User: The target is a PaaI family thioesterase from Eubacteriales.

Target sequence: MDYNELAKQRNEQNHFARYIGIVTTKIEKGYAEAVLTVKPEHMNAMNIVHGGCIYTLADVATGSAAASLCSQAVTTSGEYHYLYSAKNTKQLKAYSKCIKNGKNVLLFDVEIKSDDDNIIGKGTFTCYRLQ

Starting minibinder: SKEEELEKYVEKIKTDVEKAKTLKEVEDLLYKYEQNVNKAFDLAKGKYKNIGEVYDEMLKIYKKLDKIKDVEEAKKLLEDGLLKILGVQ

Computed backbone of the complex, before any changes:
Amino acid sequence: MDYNELAKQRNEQNHFARYIGIVTTKIEKGYAEAVLTVKPEHMNAMNIVHGGCIYTLADVATGSAAASLCSQAVTTSGEYHYLYSAKNTKQLKAYSKCIKNGKNVLLFDVEIKSDDDNIIGKGTFTCYRLQ
Amino acid sequence: SKEEELEKYVEKIKTDVEKAKTLKEVEDLLYKYEQNVNKAFDLAKGKYKNIGEVYDEMLKIYKKLDKIKDVEEAKKLLEDGLLKILGVQ
């Protein structure tokens, strides 16, 4: 599988990720990385990167990792823990790794870091294979 | 051809940079090209292992731009950086 072509397809076809500004940067079998360049539009009322934006970054990276394992999957649950505020951050990077590649259920660990290598948070996502 | 696409993209970069009048506009241009990173990756013809390496080079440009207060200096930095990514000097 050409994972660079898959990453390009993810970047072209994930319309909400494009709207937010999230880019899938690397895909390997059961693994993906995605980045977000932080803009003012991503901030919450406290001028910290919005928790929902961070969650979306984790979800997009997971979707890209899942795309390396099956043609169609949907997220059935997602859990994310906000461990450090993304303040004065230029870039956030998500790393998603498949930890269970089941017949029907896929399980992923995700971690988000700032461009200063601070761990912003961690999560676990479950996806279900369709057809 | 791919060579014609590269020349067209280079001219687009030069035209966009020429039009920028403020530091904010230069920053917004970099963001625009970051959002079109697939194209830069394709036109760099195997220079990079993945899209992330191109994005890393663009991040370096972004961090340098953050330290510049002169608009013409910022425009030159952006243009030179993008052309270097494409392998065009």
């Amino acid at each position: 599988m050409d994972y660079n072509e898959l990453a390009k397809q993810r970047n072209e076809q994930n319309h909400f990720a494009r709207y937010i500004g999230i880019v899938t940067t690397k895909i390997e079998k059961g693994y993906a990385e995605a980045v977000l360049t932080v803009k003012p539009e991503h901030m919450n009322a406290m001028n910290i990167v919005h928790g929902g934006c961070i969650y979306t970054l984790a979800d997009v990276a997971t979707g890209s990792a899942a795309a390396s394992l099956c043609s169609q999957a949907v997220t059935t649950s997602g859990e994310y823990h906000y461990l450090y505020s993304a303040k004065n951050t230029k870039q956030l990077k998500a790393y998603s790794k498949c930890i269970k590649n089941g017949k029907n259920v896929l399980l992923f660990d995700v971690e988000i870091k700032s461009d200063d290598d601070n761990i912003i948070g961690k999560g676990t996502f479950t996806c279900y294979r369709l057809q | 051809s791919k060579e014609e696409e590269l020349e067209k993209y280079v001219e687009k970069i030069k035209t966009d940079v020429e039009k920028a009048k403020t530091l904010k506009e230069v920053e917004d241009l970099l963001y625009k090209y970051e959002q079109n990173v697939n194209k830069a990756f394709d036109l760099a013809k195997g220079k990079y292992k993945n899209i992330g390496e191109v994005y890393d080079e663009m991040l370096k440009i972004y961090k340098k731009l953050d330290k510049i207060k002169d608009v013409e200096e910022a425009k030159k930095l952006l243009e030179d950086g993008l052309l270097k990514i494409l392998g065009v000097q």

Model: All structures and binding outcomes here are computed predictions, not measurements.

User: What does p.Gly52Tyr do to the binder?

Model: Gly52, in binder helix 3, makes a backbone-to-backbone hydrogen bond with target Thr25. Computed binding goes far down from the start, and the design has no reliable pose. An aromatic ring probably crowds a spot where the two backbones meet.

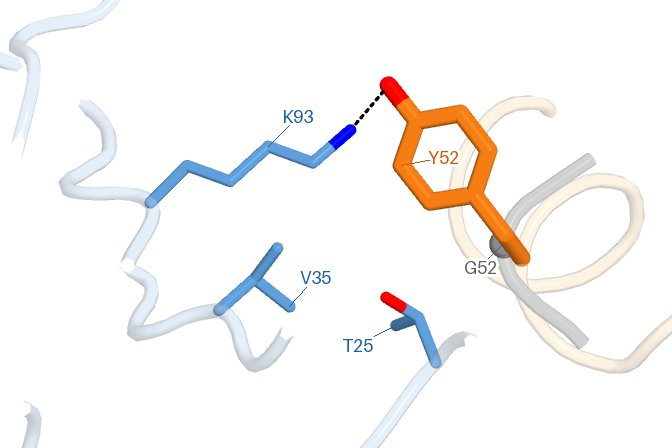
The mutation p.Gly52Tyr near target Thr25, Val35 and Lys93, with the old residue gray, the new one orange and target residues blue. These views use one predicted model apiece and draw its polar contacts as dashes; the description keeps to bonds found in a majority of the models.

User: What about p.Tyr31Val with p.Ile51Pro?

Model: Tyr31, in helix 2, rests against target Thr37 and Lys39, while Ile51, in helix 3, lies against target Ala7, Lys8 and Thr25. The predicted loss is large, with no dependable placement on the target. Both mutations may remove packing, and proline can distort a helix, but their effects cannot be separated.

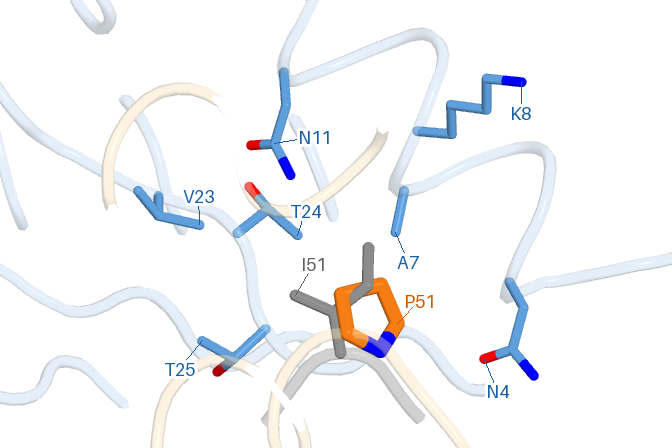
The mutation p.Ile51Pro near target Ala7, Lys8 and Thr25.

User: How does p.Glu34Asp with p.Gln35Ile fare?

Model: In helix 2, Glu34 hydrogen-bonds to target Thr37 and Gln35 touches target Gly21. This design ranks worse. Asp34 keeps the bond, while the Ile35 backbone and binder Asn36 both bond to target Arg18. These added contacts do not explain the loss.

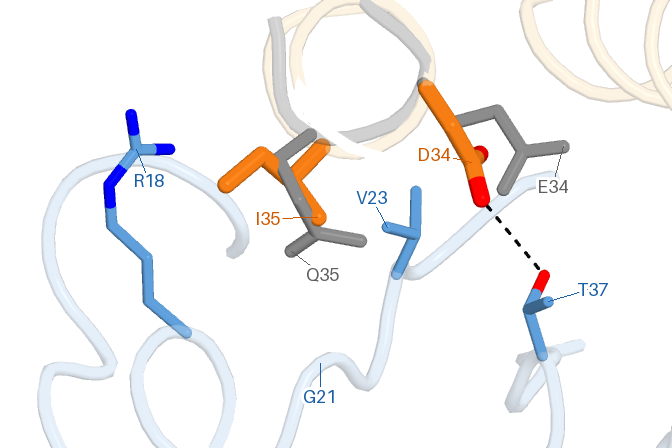
The mutations p.Glu34Asp and p.Gln35Ile with target Arg18, Gly21 and Thr37.

User: And p.Phe41His with p.Lys49Gln?

Model: Phe41, in helix 2, leans on target Asn4, which also bonds to the backbone of binder loop residue Lys49. Computed binding goes down. Gln49 retains that bond, and His41 shifts to touch and hydrogen-bond target Lys8. Binder Asn38 loses its bond to target Asn11, and binder Asp42 and Ile51 lose packing against target Lys8 and Ala7, respectively. The pair seems to unsettle neighboring contacts.

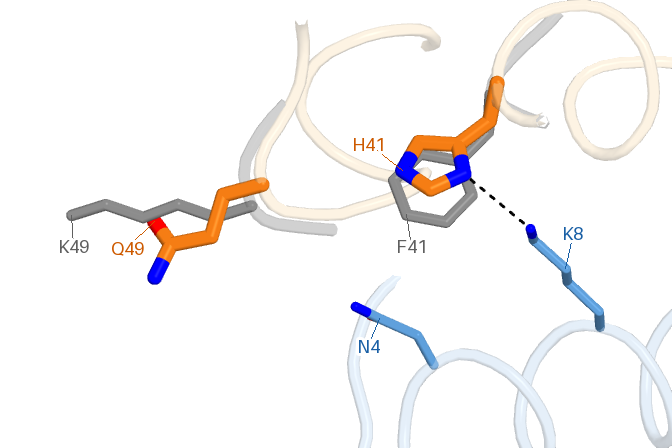
The mutations p.Phe41His and p.Lys49Gln beside target Asn4 and Lys8.

User: What happens with p.Gln35Phe?

Model: Gln35 sits against target Gly21, and replacing it gives a predicted loss. Phe35 lies against target Arg18 instead, and binder Asp42 loses its packing with target Lys8. The ring may be too large to settle beside Gly21.

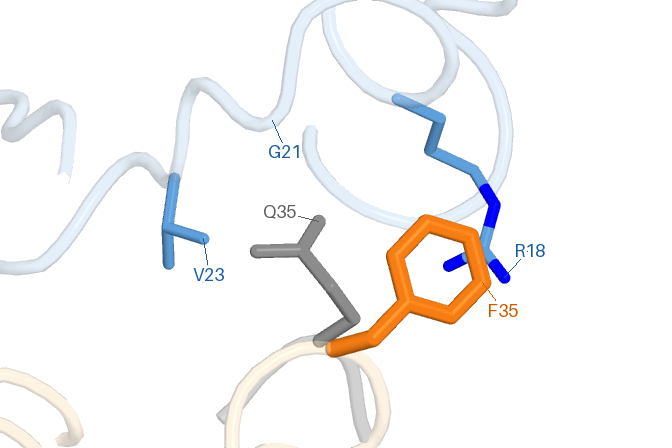
The mutation p.Gln35Phe with target Arg18, Gly21 and Val23.

User: What about p.Gly52Ala?

Model: Gly52 holds target Thr25 through its backbone. The design ranks worse, so the start remains the running best. Ala52 keeps the bond and adds packing against Thr25, and binder Asp28 gains a salt bridge to target Lys39, but binder Asp42 loses packing with target Lys8. Even a methyl group may shift how the binder sits.

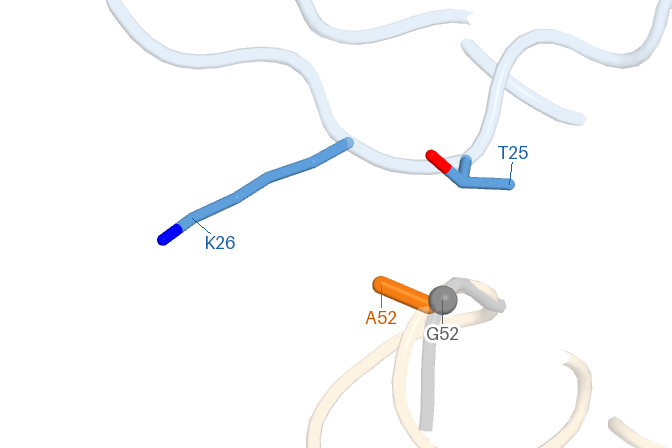
The mutation p.Gly52Ala beside target Thr25 and Lys26.

User: How does p.Glu34Gln do?

Model: Glu34 hydrogen-bonds to target Thr37. Computed binding goes up, making this the running best. Gln34 makes the same bond, so the contacts leave the gain unexplained. A neutral amide may be easier to shield from water than a charged carboxylate.

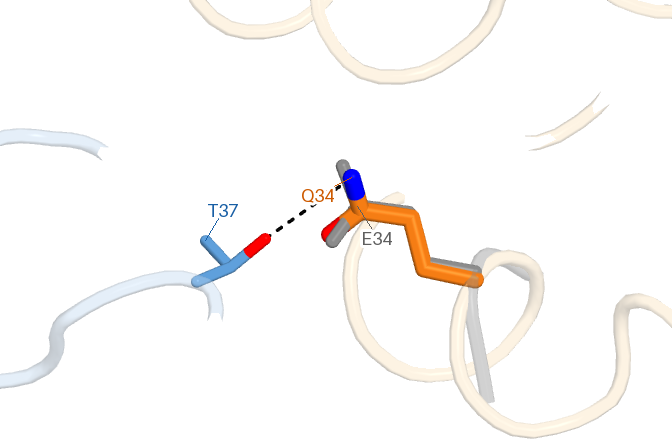
The mutation p.Glu34Gln beside target Thr37.

User: With Gln34 kept, what do p.Gln35Ile and p.Tyr62Ala do?

Model: Gln35 touches target Gly21, and Tyr62, in helix 3, rests on target Thr37 in the running best. The pair brings a predicted gain, and both are carried forward. Ile35 stays against Gly21, Ala62 only grazes target Lys90, and binder Asn36 gains a hydrogen bond to target Arg18. Neither mutation can take sole credit: Ile35 and that same bond also appear in the losing Asp34 design.

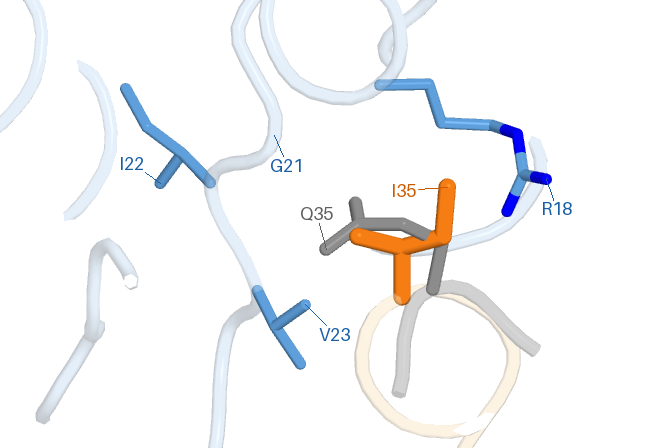
The mutation p.Gln35Ile near target Arg18, Gly21 and Val23.

User: What about p.Phe41Ile?

Model: Phe41 lies against target Asn4. This design ranks far worse than the running best. Ile41 hardly reaches target Lys8, binder Asp42 loses packing there, and binder Lys63 loses its salt bridge to target Asp115. Asp42 also moves away from the like-charged target Glu5, evidently too little to compensate. A shorter, branched side chain probably cannot replace the ring's reach and flat surface.

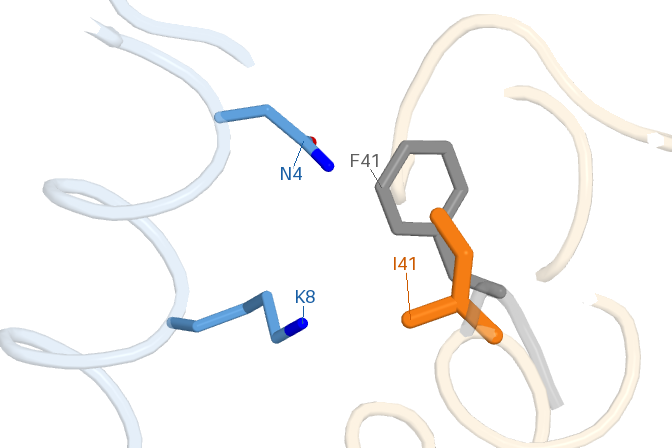
The mutation p.Phe41Ile with target Asn4 and Lys8.

User: And p.Leu59Ser?

Model: Leu59, in helix 3, contacts target Lys90 and Gln91. The design ranks better and becomes the running best. Ser59 hydrogen-bonds to Gln91, although the salt bridge from binder Lys63 to target Asp115 disappears. A small hydroxyl side chain plausibly suits this polar patch better than leucine does.

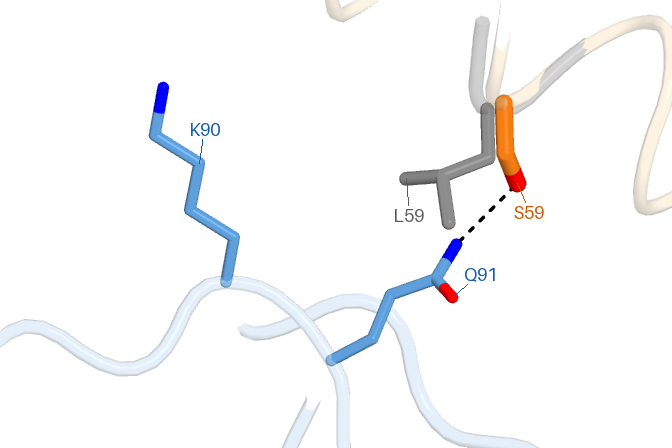
The mutation p.Leu59Ser beside target Lys90 and Gln91.

User: What comes of p.Phe41Thr with p.Gly52Lys?

Model: Phe41 now touches both Asn4 and Lys8 of the target, and Gly52 bonds to target Thr25. Computed binding goes down. Lys52 keeps the backbone bond, lies against Thr25 and forms a salt bridge with target Glu33, so a flexible side chain can apparently fit. However, Thr41 only brushes Lys8, and binder Lys49 loses its bond to Asn4. Losing the ring may outweigh the new bridge, though neither mutation is isolated.

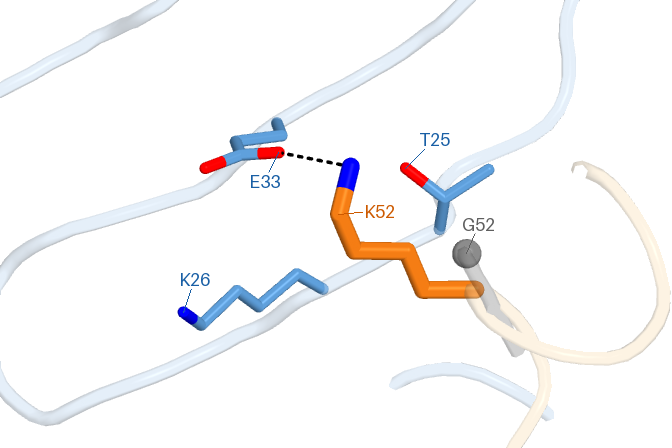
The mutation p.Gly52Lys with target Thr25, Lys26 and Glu33.

User: How about p.Ile51Glu?

Model: Ile51 nestles among target Ala7, Lys8 and Thr25. There is a large predicted loss, and no credible pose emerges. Burying a charge against the nonpolar parts of those residues is probably costly, even with a lysine nearby.

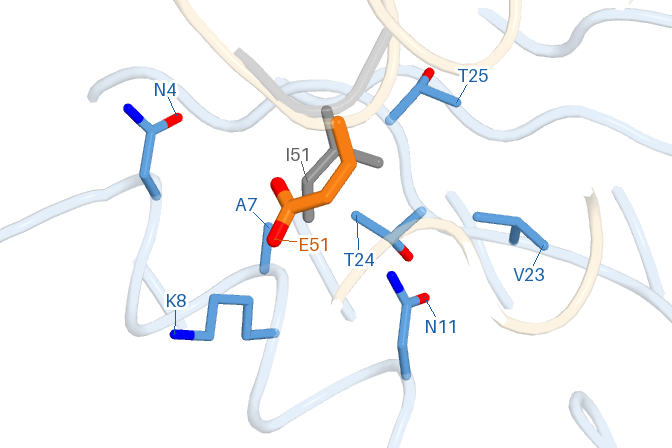
The mutation p.Ile51Glu, laid onto the earlier design's pose, near target Ala7, Lys8 and Thr25.

User: What do p.Tyr31Leu and p.Gln34Ala do together?

Model: Tyr31 rests on target Thr37 and Lys39, while Gln34 by now only skims target Val23, Thr37 and Gln91. Computed binding goes down sharply, leaving the binder's placement uncertain. Lost aromatic packing is a plausible cause, as in the Val31 design, but each includes a second mutation.

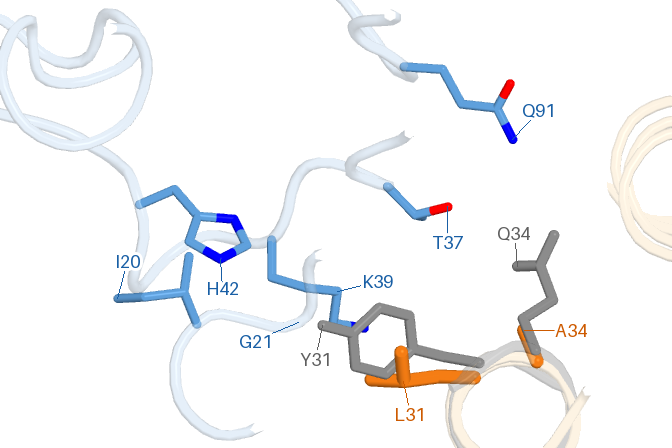
The mutations p.Tyr31Leu and p.Gln34Ala, laid onto the earlier design's pose, near target Thr37, Lys39 and Gln91.

User: And p.Gln34Phe with p.Gly52Leu?

Model: Gln34 lightly touches target Val23, Thr37 and Gln91, and Gly52 pairs with the backbone of target Thr25. The design ranks far worse and finds no reliable pose. Crowding at position 52 would fit the Tyr52 result, though Phe34 may contribute too.

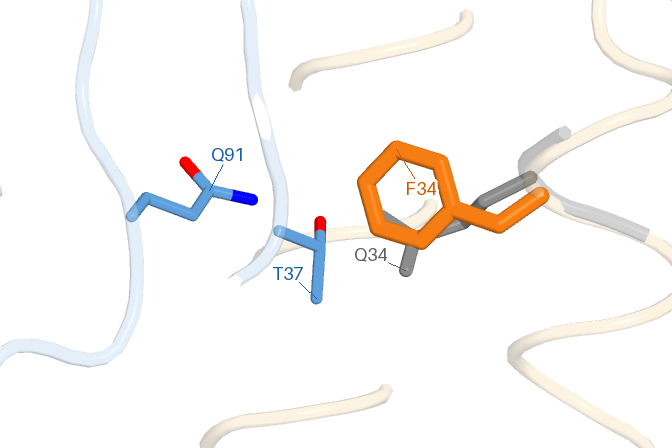
The mutation p.Gln34Phe, laid onto the earlier design's pose, beside target Thr37 and Gln91.

User: What does p.Ile51Thr do?

Model: Ile51 fits against target Ala7, Lys8 and Thr25. The result is a predicted loss. Thr51 trades that packing for hydrogen bonds to the backbone of target Thr24 and Thr25, and binder Asp42 moves away from target Glu5. The polar bonds apparently do not repay the lost hydrophobic contact.

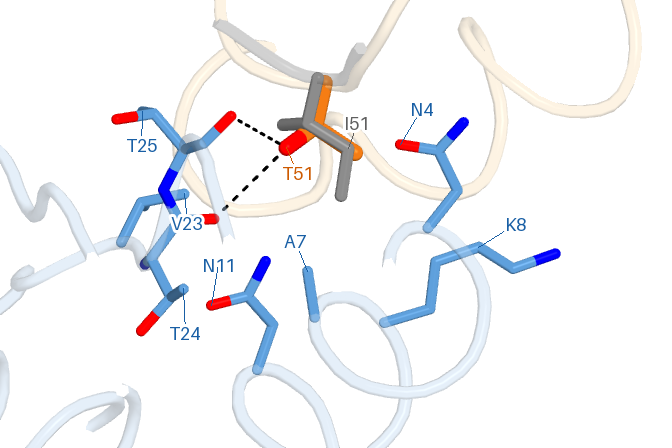
The mutation p.Ile51Thr with target Ala7, Lys8, Thr24 and Thr25.

User: How does p.Tyr55Arg fare?

Model: Tyr55, in helix 3, lies across the target's strand residues Val23, Thr25 and Val35 and hydrogen-bonds to its Thr37. Computed binding goes far down. Arg55 makes no lasting contact with the target. A charged, flexible side chain is probably a poor match for this largely nonpolar surface.

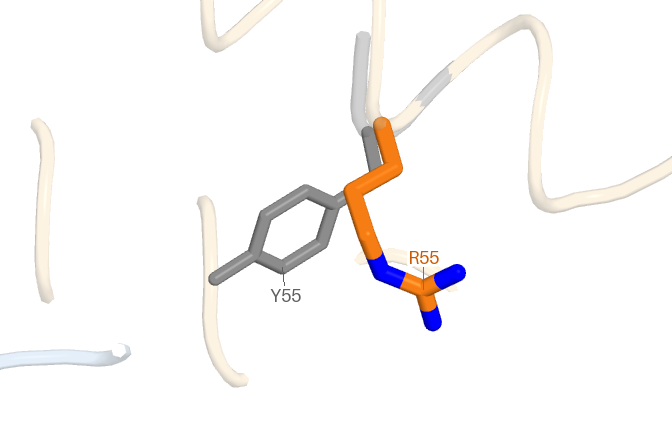
The mutation p.Tyr55Arg, with the old binder laid onto the new pose and no target residue close enough to draw.

User: What about p.Phe41Tyr with p.Ile51Ser?

Model: Phe41 contacts target Asn4 and Lys8, and Ile51 contacts target Ala7, Lys8 and Thr25. The predicted loss is large. Tyr41 touches and hydrogen-bonds Asn4, but Ser51 scarcely meets target Thr24 and Thr25. Binder Asp42 moves away from target Glu5 and loses its salt bridge to Lys8. Given the other results at position 51, serine is the likelier cause, though Tyr41 is not tested alone.

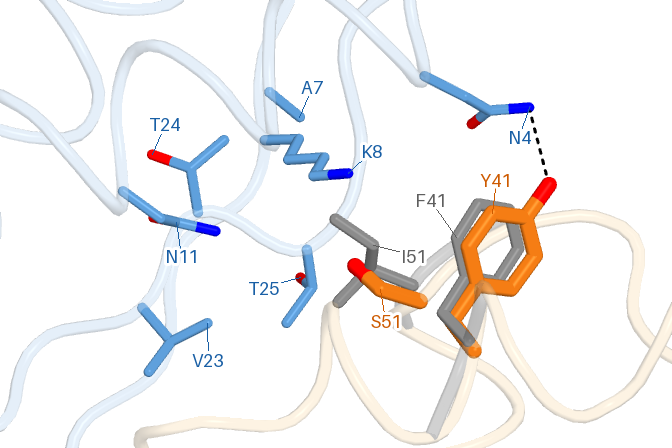
The mutations p.Phe41Tyr and p.Ile51Ser near target Asn4, Lys8, Thr24 and Thr25.

User: Which design is best overall?

Model: The one carrying p.Glu34Gln, p.Gln35Ile, p.Leu59Ser and p.Tyr62Ala. It ranks far better than the start, and its interface is predicted with confidence.

Final sequence: SKEEELEKYVEKIKTDVEKAKTLKEVEDLLYKYQINVNKAFDLAKGKYKNIGEVYDEMSKIAKKLDKIKDVEEAKKLLEDGLLKILGVQ

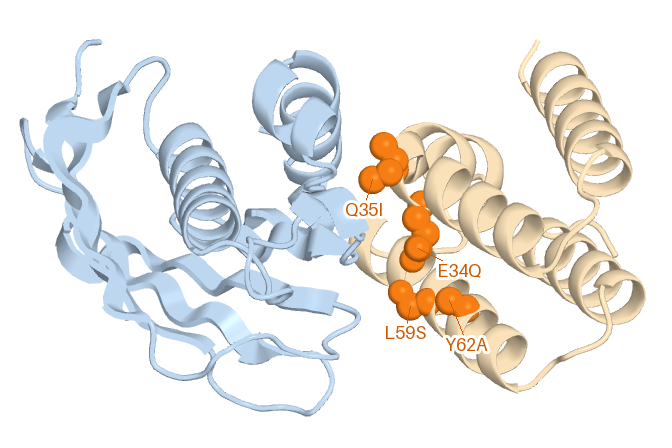
The final complex, with the target pale blue, the binder pale orange and side chains that differ from the start as orange spheres.

User: What does this target want from a binder?

Model: The predictions favor hydrophobic Ile51 against target Ala7, Lys8 and Thr25, glycine at 52 where the backbones meet, and Tyr55 across the target's strands. From helix 2, they favor the Phe41 ring against target Asn4 and Lys8 and, less certainly, Tyr31 against target Thr37 and Lys39.

Around that core, they prefer neutral Gln34, small polar Ser59 beside target Gln91, and Ile35 combined with Ala62. Binder Asp28, Asp42 and Asp66 form modeled salt bridges with target Lys39, Lys8 and Lys90, respectively, and binder Asn36 and Asn38 add hydrogen bonds, though no mutation tests these positions.

The predictions disfavor polar or charged residues at 51, added bulk at 52, arginine at 55, phenylalanine at 35 and removal of the ring at 41. A new hydrogen bond or salt bridge does not appear to make up for lost packing in the core.